# Designing a nanobody against PemK

The target is the growth inhibitor PemK from Thioalkalivibrio.

Target sequence: MRRGDIVTVAAPGAYGKPRPAVVIQGDSLNQADPSSTIVALMTSAPVDAPLLRLTVPANEETGLRTTSQVQVNRILTLPVAKVGQTIGRLNDRQMVELNRLLAVVIGLT

Starting nanobody (numbered sequentially, not by an antibody scheme): EVQLVESGGGLVQAGGSLRLSCVASGIIIRGLFMAWYRQPPGNERDWVATIWLDDTDYADSVKGRFTVSRDNAKNTLYLQMNSLEPEDTATYYCWDLKRDIWGQGTLVTVSS

The predicted pose of the binder on its target:
Amino acid sequence: MRRGDIVTVAAPGAYGKPRPAVVIQGDSLNQADPSSTIVALMTSAPVDAPLLRLTVPANEETGLRTTSQVQVNRILTLPVAKVGQTIGRLNDRQMVELNRLLAVVIGLT
Amino acid sequence: EVQLVESGGGLVQAGGSLRLSCVASGIIIRGLFMAWYRQPPGNERDWVATIWLDDTDYADSVKGRFTVSRDNAKNTLYLQMNSLEPEDTATYYCWDLKRDIWGQGTLVTVSS
């Protein structure tokens, strides 16, 4: 799996239902520590929160069945056993916006 | 080859119980994240339950009535369904997250 891949994950806690997420861990780390990765969860219950959410359309490139949002502040480290197959990925424009939102969310700006 | 095969479905009256089995071949289910889904007639597949190691979780509509378990020695996933309601009528599928593999399904019909 690579950074920007959209995967199905089993997040711990109140959301046992498998759901989409985007891989945000850098690819050098994905290779160096293959036992886990870092993701940002996605939801199909959108809100207008442009500093916390990236809207991602449902199409063949993303593999989503419904328009969803990346919850940029809901970052998790998951063991790879809880990360399923890649169903799609973000395009270059979406990756640029995701990186901007991540920098805001974790205070790098 | 890797296969998941569900069985144990059938016709049951409301309030009854059934136990579904999902036998895996070509993979070892110990340590896998697996799930039960169901597809009501004319509807999309809905998530029912998940299991990973000793952790289980359930959809609100089945919580307290359904129990997912696994027998690693038999390489089999189970779904115990109690207090069945007509709304539980569906084809039930087991699913392996890692390989995105589905069984062919087993039909459960709950009559009122």

Every structure and every effect on binding described here comes from computation rather than experiment.

## Design 1

Q: In the starting nanobody, our first baseline, Thr50 rests on target Pro18, and Leu97 on target Thr8, Lys82 and Gly84. Lys98 hydrogen-bonds to the target backbone at Val80 and Val83, and through its own backbone to target Gln85. What do T50E, L97G and K98F do?

A: The calculation strongly disfavors them, and no reliable complex emerges. Glycine has no side chain to pack and phenylalanine's ring cannot replace lysine's hydrogen bonds, so either loss could contribute.

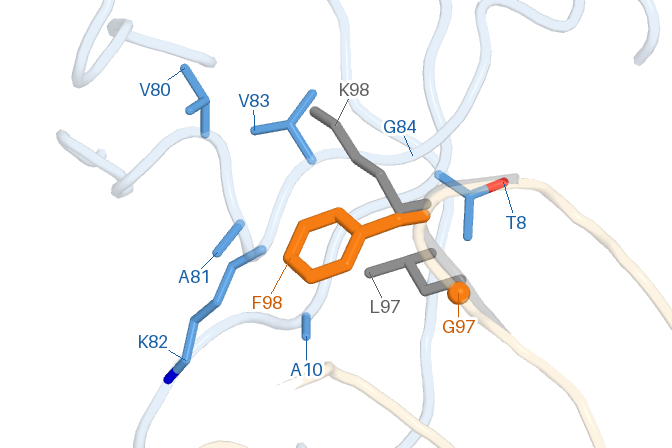
L97G and K98F laid onto the earlier pose near target Thr8 and Val80 to Gly84, with old side chains gray, new ones orange and target residues blue. These views use one predicted model apiece and draw its polar contacts as dashes; the text goes by what most predictions agree on, which may be fewer bonds.

## Design 2

Q: Binder Asp57 lies against target Gly16 and hydrogen-bonds to its backbone. What if D57R accompanies K98Y, at the lysine that bonds to target Val80 and Val83?

A: This design is far less likely to bind, by the model, and its placement is uncertain. Both replacements probably disturb bonds to the target's backbone.

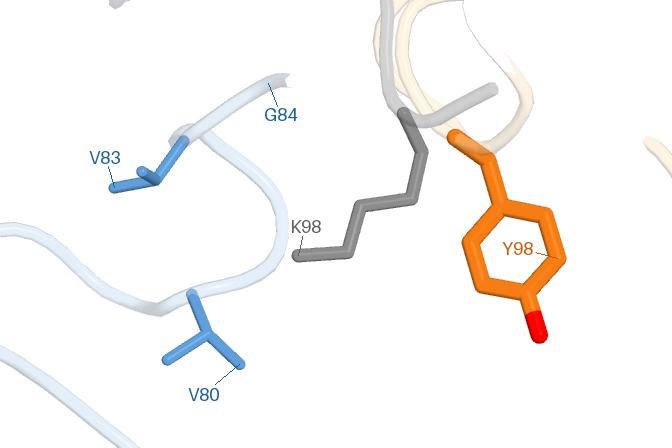
K98Y laid onto the earlier pose beside target Val80, Val83 and Gly84.

## Design 3

Q: Binder Phe33 touches target Ala10 and Pro18, Thr50 shares that proline, and Asp57 holds target Gly16. How do F33L, T50I and D57E fare?

A: They are predicted to be very damaging. No trustworthy pose shows why, though even similar side chains may misfit when several change together.

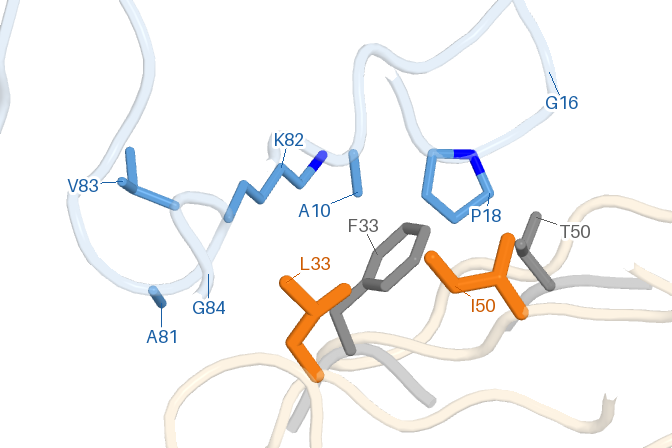
F33L and T50I near target Ala10, Gly16 and Pro18.

## Design 4

Q: Binder Arg99 and Asp100 only graze target Gln85. What follows from R99N and D100W?

A: The pair is computed to be unfavorable, with no dependable binding mode. The faint original contacts do not explain this.

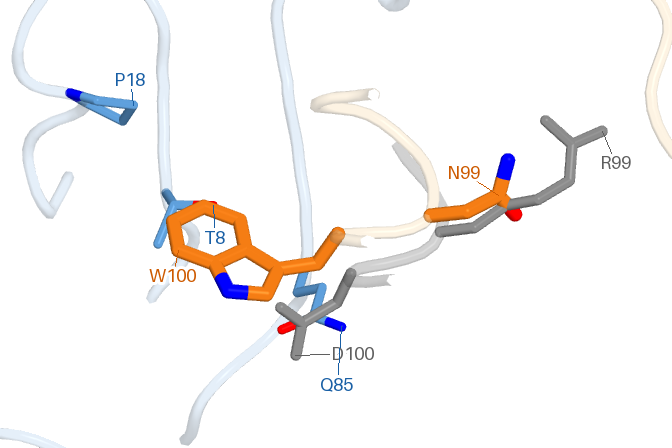
R99N and D100W with target Thr8, Pro18 and Gln85.

## Design 5

Q: Binder Trp52 covers target Pro79, Ala81 and Lys82, Phe33 meets target Ala10 and Pro18, and Asp100 brushes target Gln85. What about F33L, W52Y and D100N?

A: The calculation favors this design, which becomes the baseline. Leu33 now touches target Ala10 and Lys82, Tyr52 keeps Ala81 and Lys82, and Asn100 stays marginal. The smaller side chains may fit well around the lysine's hydrocarbon stem, but no single replacement can be credited.

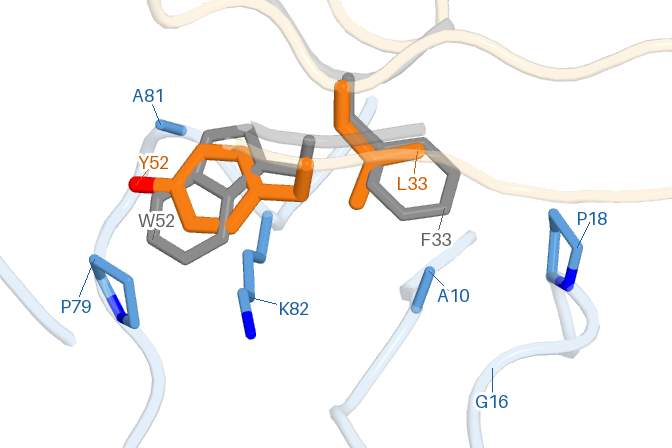
W52Y and F33L around target Ala10, Pro18, Ala81 and Lys82.

## Design 6

Q: Binder Leu33 and Tyr52 both meet target Lys82, while Asn100 skims target Gln85. What happens with L33I, Y52S and N100K?

A: They are predicted to destabilize the complex greatly, and the model settles on no pose. One plausible cause is that serine cannot supply a ring's packing surface.

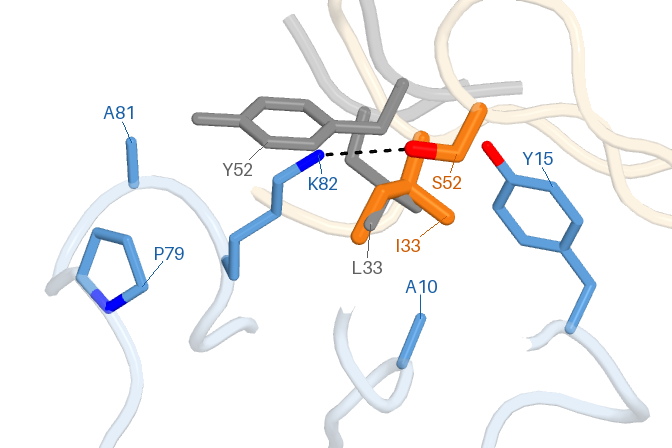
L33I and Y52S near target Ala10, Ala81 and Lys82.

## Design 7

Q: Binder Tyr52 leans on target Ala81 and Lys82, and Asp57 bonds to target Gly16. Where do Y52E and D57S lead?

A: Binding becomes less likely, by the model. Glu52 forms a salt bridge with target Lys82, but Leu33 loses that lysine and Ser57 touches Gly16 without a hydrogen bond. Binder Arg45 also approaches the like-charged target Arg65. The salt bridge, even with a new backbone bond from Lys98 to target Gln85, apparently cannot offset these costs.

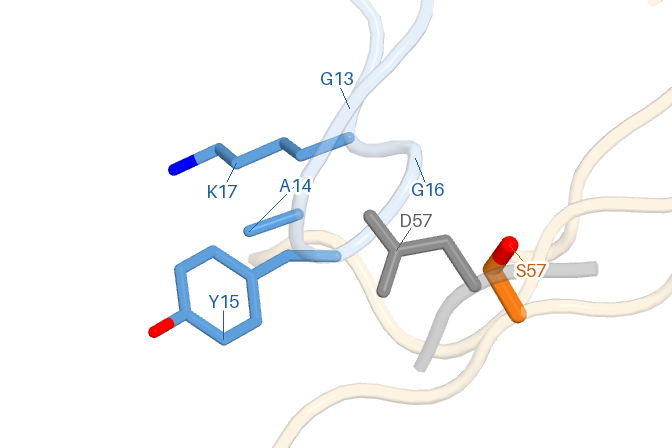
D57S beside target residues Gly13 to Lys17.

## Design 8

Q: Binder Leu33 contacts target Ala10 and Lys82, Asp55 barely reaches that lysine, and Asp57 bonds to target Gly16. What do L33G, D55N and D57N bring?

A: The combination is computed to be highly unfavorable and yields no credible pose. Removing a hydrophobic side chain and two negative charges near a target lysine may be too much.

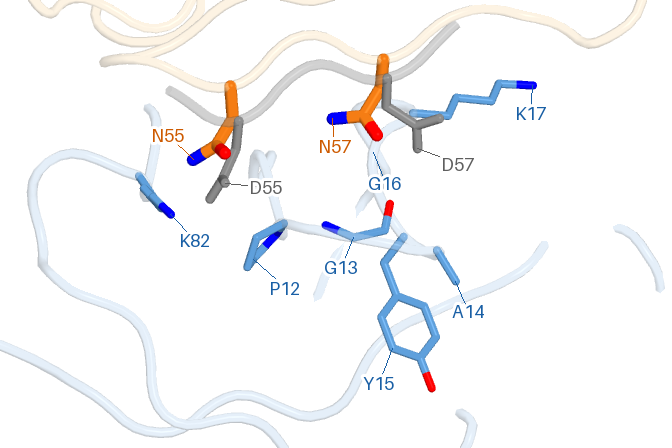
D55N and D57N with target Pro12 to Lys17 and Lys82.

## Design 9

Q: In this baseline, binder Thr50 bonds to the target backbone at Gly16, and Lys98 at Val80 and Val83. Tyr52 lies on target Ala81 and Lys82. How do T50H, Y52D and K98Y compare?

A: They are strongly disfavored by the calculation, with the binding geometry unresolved. Lost ring packing and disrupted backbone bonds are both candidate causes.

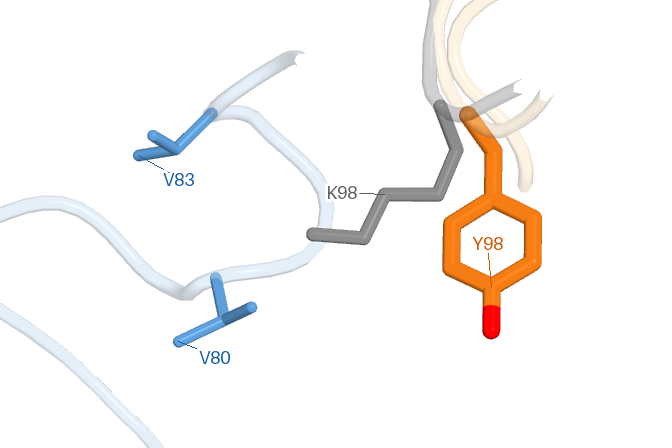
K98Y laid onto the earlier pose beside target Val80 and Val83.

## Design 10

Q: Binder Asp55 is at the edge of target Lys82, and Asp57 bonds to target Gly16. What comes of D55E and D57T?

A: They are predicted to be advantageous and enter the baseline. Yet Glu55 still hardly touches the lysine, and Thr57 gives up the hydrogen bond. The contacts do not account for the gain.

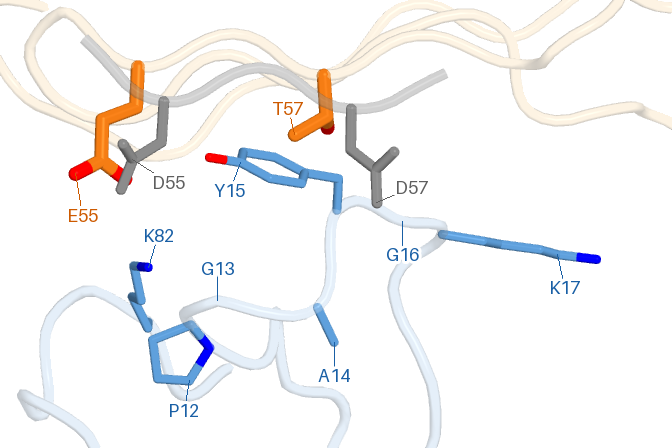
D55E and D57T with target Pro12 to Lys17 and Lys82.

## Design 11

Q: Binder Trp95 spans target Thr8 and Pro18, and Glu55 grazes target Lys82. What is the effect of E55D and W95V?

A: The model makes binding far less likely. Neither new residue keeps a stable contact. Binder Leu97 loses target Thr8, Lys82 and Val83, although it and Asn100 pick up Gln85. The large ring may both cover the proline and position its own loop, CDR3.

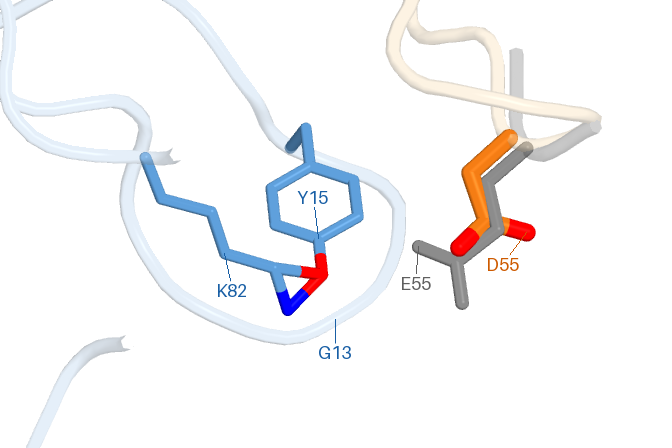
E55D with target Gly13, Tyr15 and Lys82.

## Design 12

Q: Binder Tyr52 sits on target Ala81 and Lys82, and Arg99 brushes target Gln85. What do Y52F and R99T change?

A: The calculation disfavors them. Both positions keep their contacts, and binder Lys98 adds a backbone bond to target Gln85, so the contacts leave the decline unexplained.

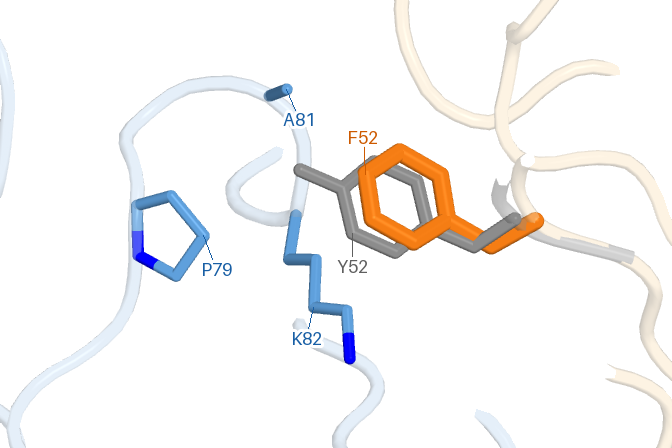
Y52F beside target Pro79, Ala81 and Lys82.

## Design 13

Q: Binder Leu33 touches target Ala10 and Lys82, and Tyr52 touches Ala81 and Lys82. What if L33F and Y52W restore the starting residues?

A: They are predicted to be tolerated, with little change, and the baseline stays. Phe33 trades target Lys82 for Pro18, and Trp52 adds Pro79. Binder Thr50 gains Pro18 while Trp95 loses Thr8. The two arrangements seem comparable here, so design 5's gain may owe something to Asn100 or to context.

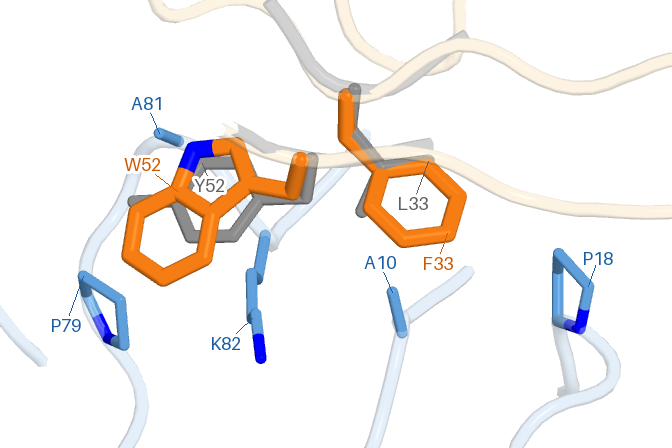
L33F and Y52W around target Ala10, Pro18, Pro79, Ala81 and Lys82.

## Design 14

Q: Binder Thr50 now lightly touches target Gly16 and Pro18, Tyr52 covers Ala81 and Lys82, and Lys98 bonds to Val80 and Val83. How do T50W, Y52E and K98N perform?

A: They are computed to be very unfavorable, and no convincing complex forms in the model. Tryptophan may crowd the target loop, and asparagine may be too short for lysine's bonds.

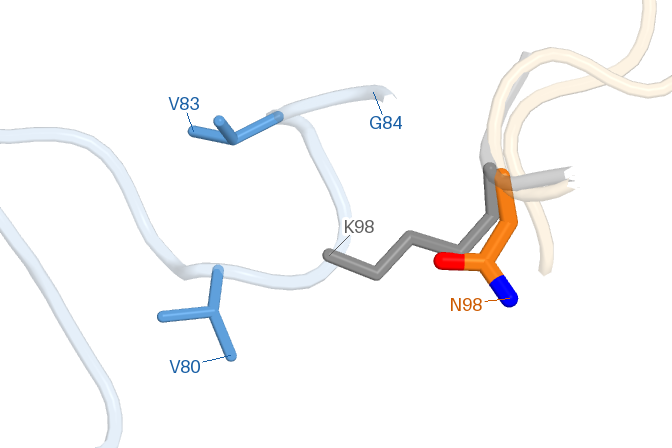
K98N laid onto the earlier pose beside target Val80, Val83 and Gly84.

## Design 15

Q: Binder Leu33 meets target Ala10 and Lys82, and Trp95 meets Thr8 and Pro18. What results from L33V and W95D?

A: The pair is predicted to destabilize the complex. Val33 retains both partners, while Asp95 has no lasting contact. Losing the ring over the proline is the likelier cause, consistent with design 11.

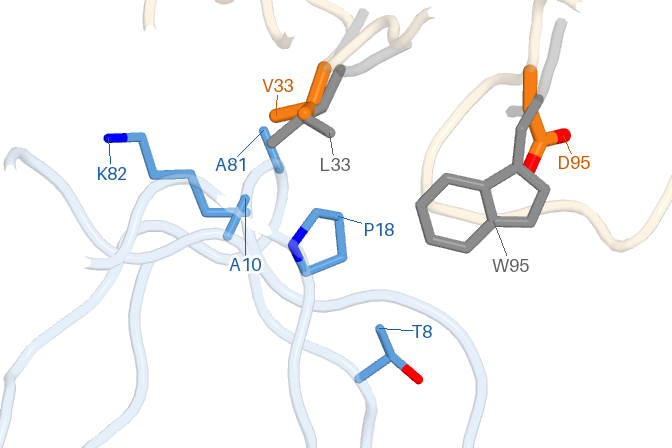
L33V and W95D near target Thr8, Ala10, Pro18 and Lys82.

## Design 16

Q: Binder Arg30 has no consistent partner, Tyr52 rests on target Ala81 and Lys82, and Thr57 skims target Gly16. What about R30E, Y52W and T57D?

A: This design is less likely to bind, by the model. Trp52 and Asp57 both reach target Pro12, Asp57 bonds to Gly16, and Glu30 stays unengaged. However, binder Leu97 loses target Lys82 and Val83, which may outweigh the gains.

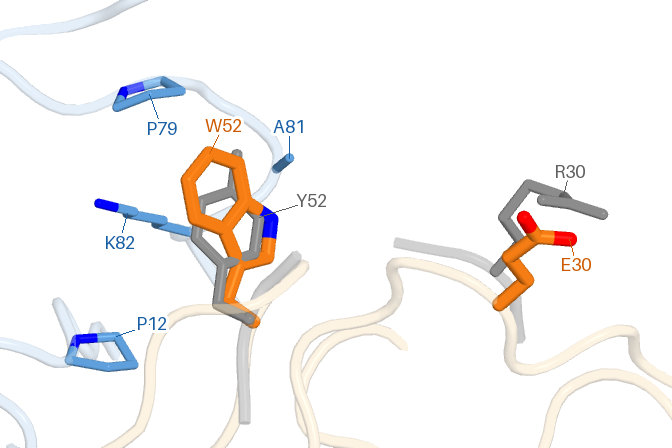
R30E and Y52W with target Pro12, Pro79, Ala81 and Lys82.

## Design 17

Q: Binder Leu97 nestles against target Thr8, Lys82, Val83 and Gly84, and Glu55 just reaches Lys82. How do E55D and L97F turn out?

A: They are predicted to be severely damaging. Phe97 spreads onto target Val9, Ala10 and Pro18, and new contacts appear elsewhere. But binder Leu33 loses both partners, Trp47 loses target Lys17, and Asp55 holds nothing steadily. The ring may displace its neighbors, though the shorter acid could also matter.

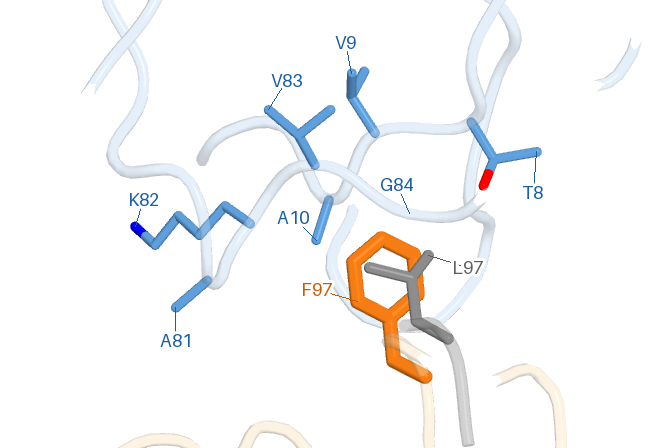
L97F among target Thr8 to Ala10 and Ala81 to Gly84.

## Design 18

Q: Binder Tyr52 contacts target Ala81 and Lys82, and Thr57 grazes target Gly16. What do Y52F and T57S do?

A: The calculation strongly disfavors them. Phe52 keeps its partners and Ser57 lies against Gly16, but binder Trp95 loses target Thr8 and Leu97 loses Lys82 and Val83. Both designs with Phe52 fall behind, hinting that tyrosine's hydroxyl matters, though neither isolates it.

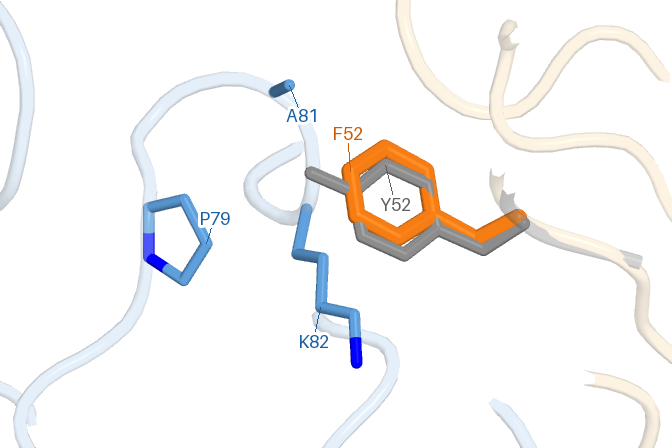
Y52F beside target Pro79, Ala81 and Lys82.

## Design 19

Q: Binder Ile28 makes no regular contact, and Thr57 barely meets target Gly16. What follows from I28T and T57D?

A: They are predicted to stabilize the complex greatly and become the baseline. Asp57 hydrogen-bonds to the target backbone at Gly13 and Gly16 and touches Pro12. Binder Thr50 and Glu55 also reach Pro12, and Tyr37 meets Pro18. The carboxylate probably anchors this loop, whose glycines leave the backbone accessible. Still, T57D did not rescue design 16, and Thr28, though out of contact, may contribute indirectly.

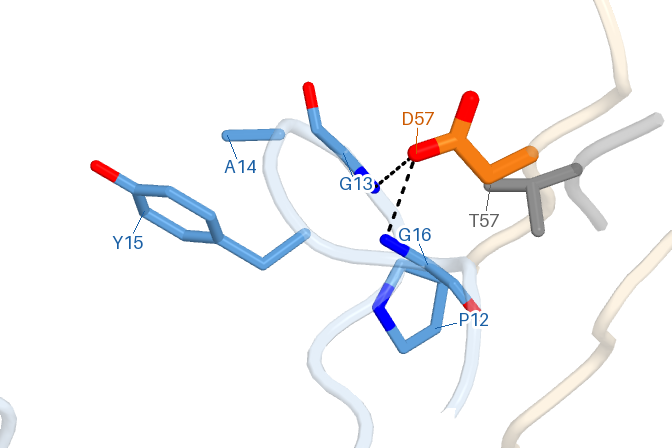
T57D against target residues Pro12 to Gly16.

## What this target wants

Design 19 is the best overall, with a confidently modelled interface, and is far more likely to bind than the start, by the model. It carries I28T, F33L, W52Y, D55E and D100N, with Asp57 restored.

Final sequence: EVQLVESGGGLVQAGGSLRLSCVASGITIRGLLMAWYRQPPGNERDWVATIYLDETDYADSVKGRFTVSRDNAKNTLYLQMNSLEPEDTATYYCWDLKRNIWGQGTLVTVSS

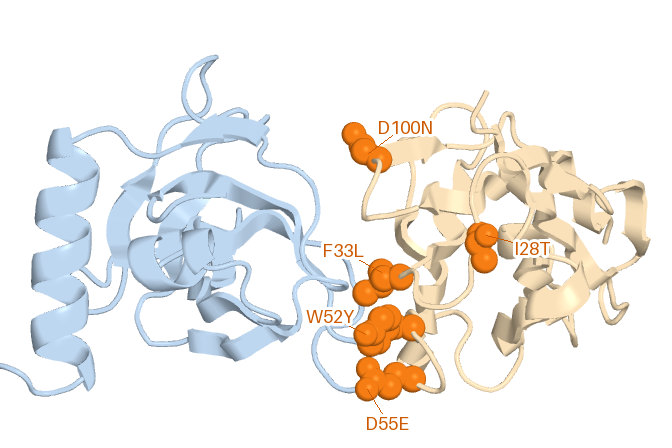
The final complex, with the target pale blue, the binder pale orange and side chains that differ from the start as orange spheres.

The predictions favor a binder that grips two target loops, Pro12 to Pro18 and Val80 to Gln85. On the first, they favor Asp57 and the small Thr50 for backbone hydrogen bonds, with aromatic Tyr37, Trp47 and Trp95 around target Pro18. On the second, they favor Leu33, Tyr52 and Leu97 packed around target Lys82, Glu55 forming a salt bridge to it, and Lys98 bonding to the backbone of Val80 and Val83. Phe33 with Trp52 is tolerated in the one direct comparison.

The calculations disfavor designs that replace binder Thr50, Trp95, Leu97 or Lys98, shorten Glu55, or put a small residue, an acid or phenylalanine at 52. These replacements always came with others, so each warning is an inference. More broadly, the predictions argue against adding a bond or a larger ring when existing packing is lost in exchange.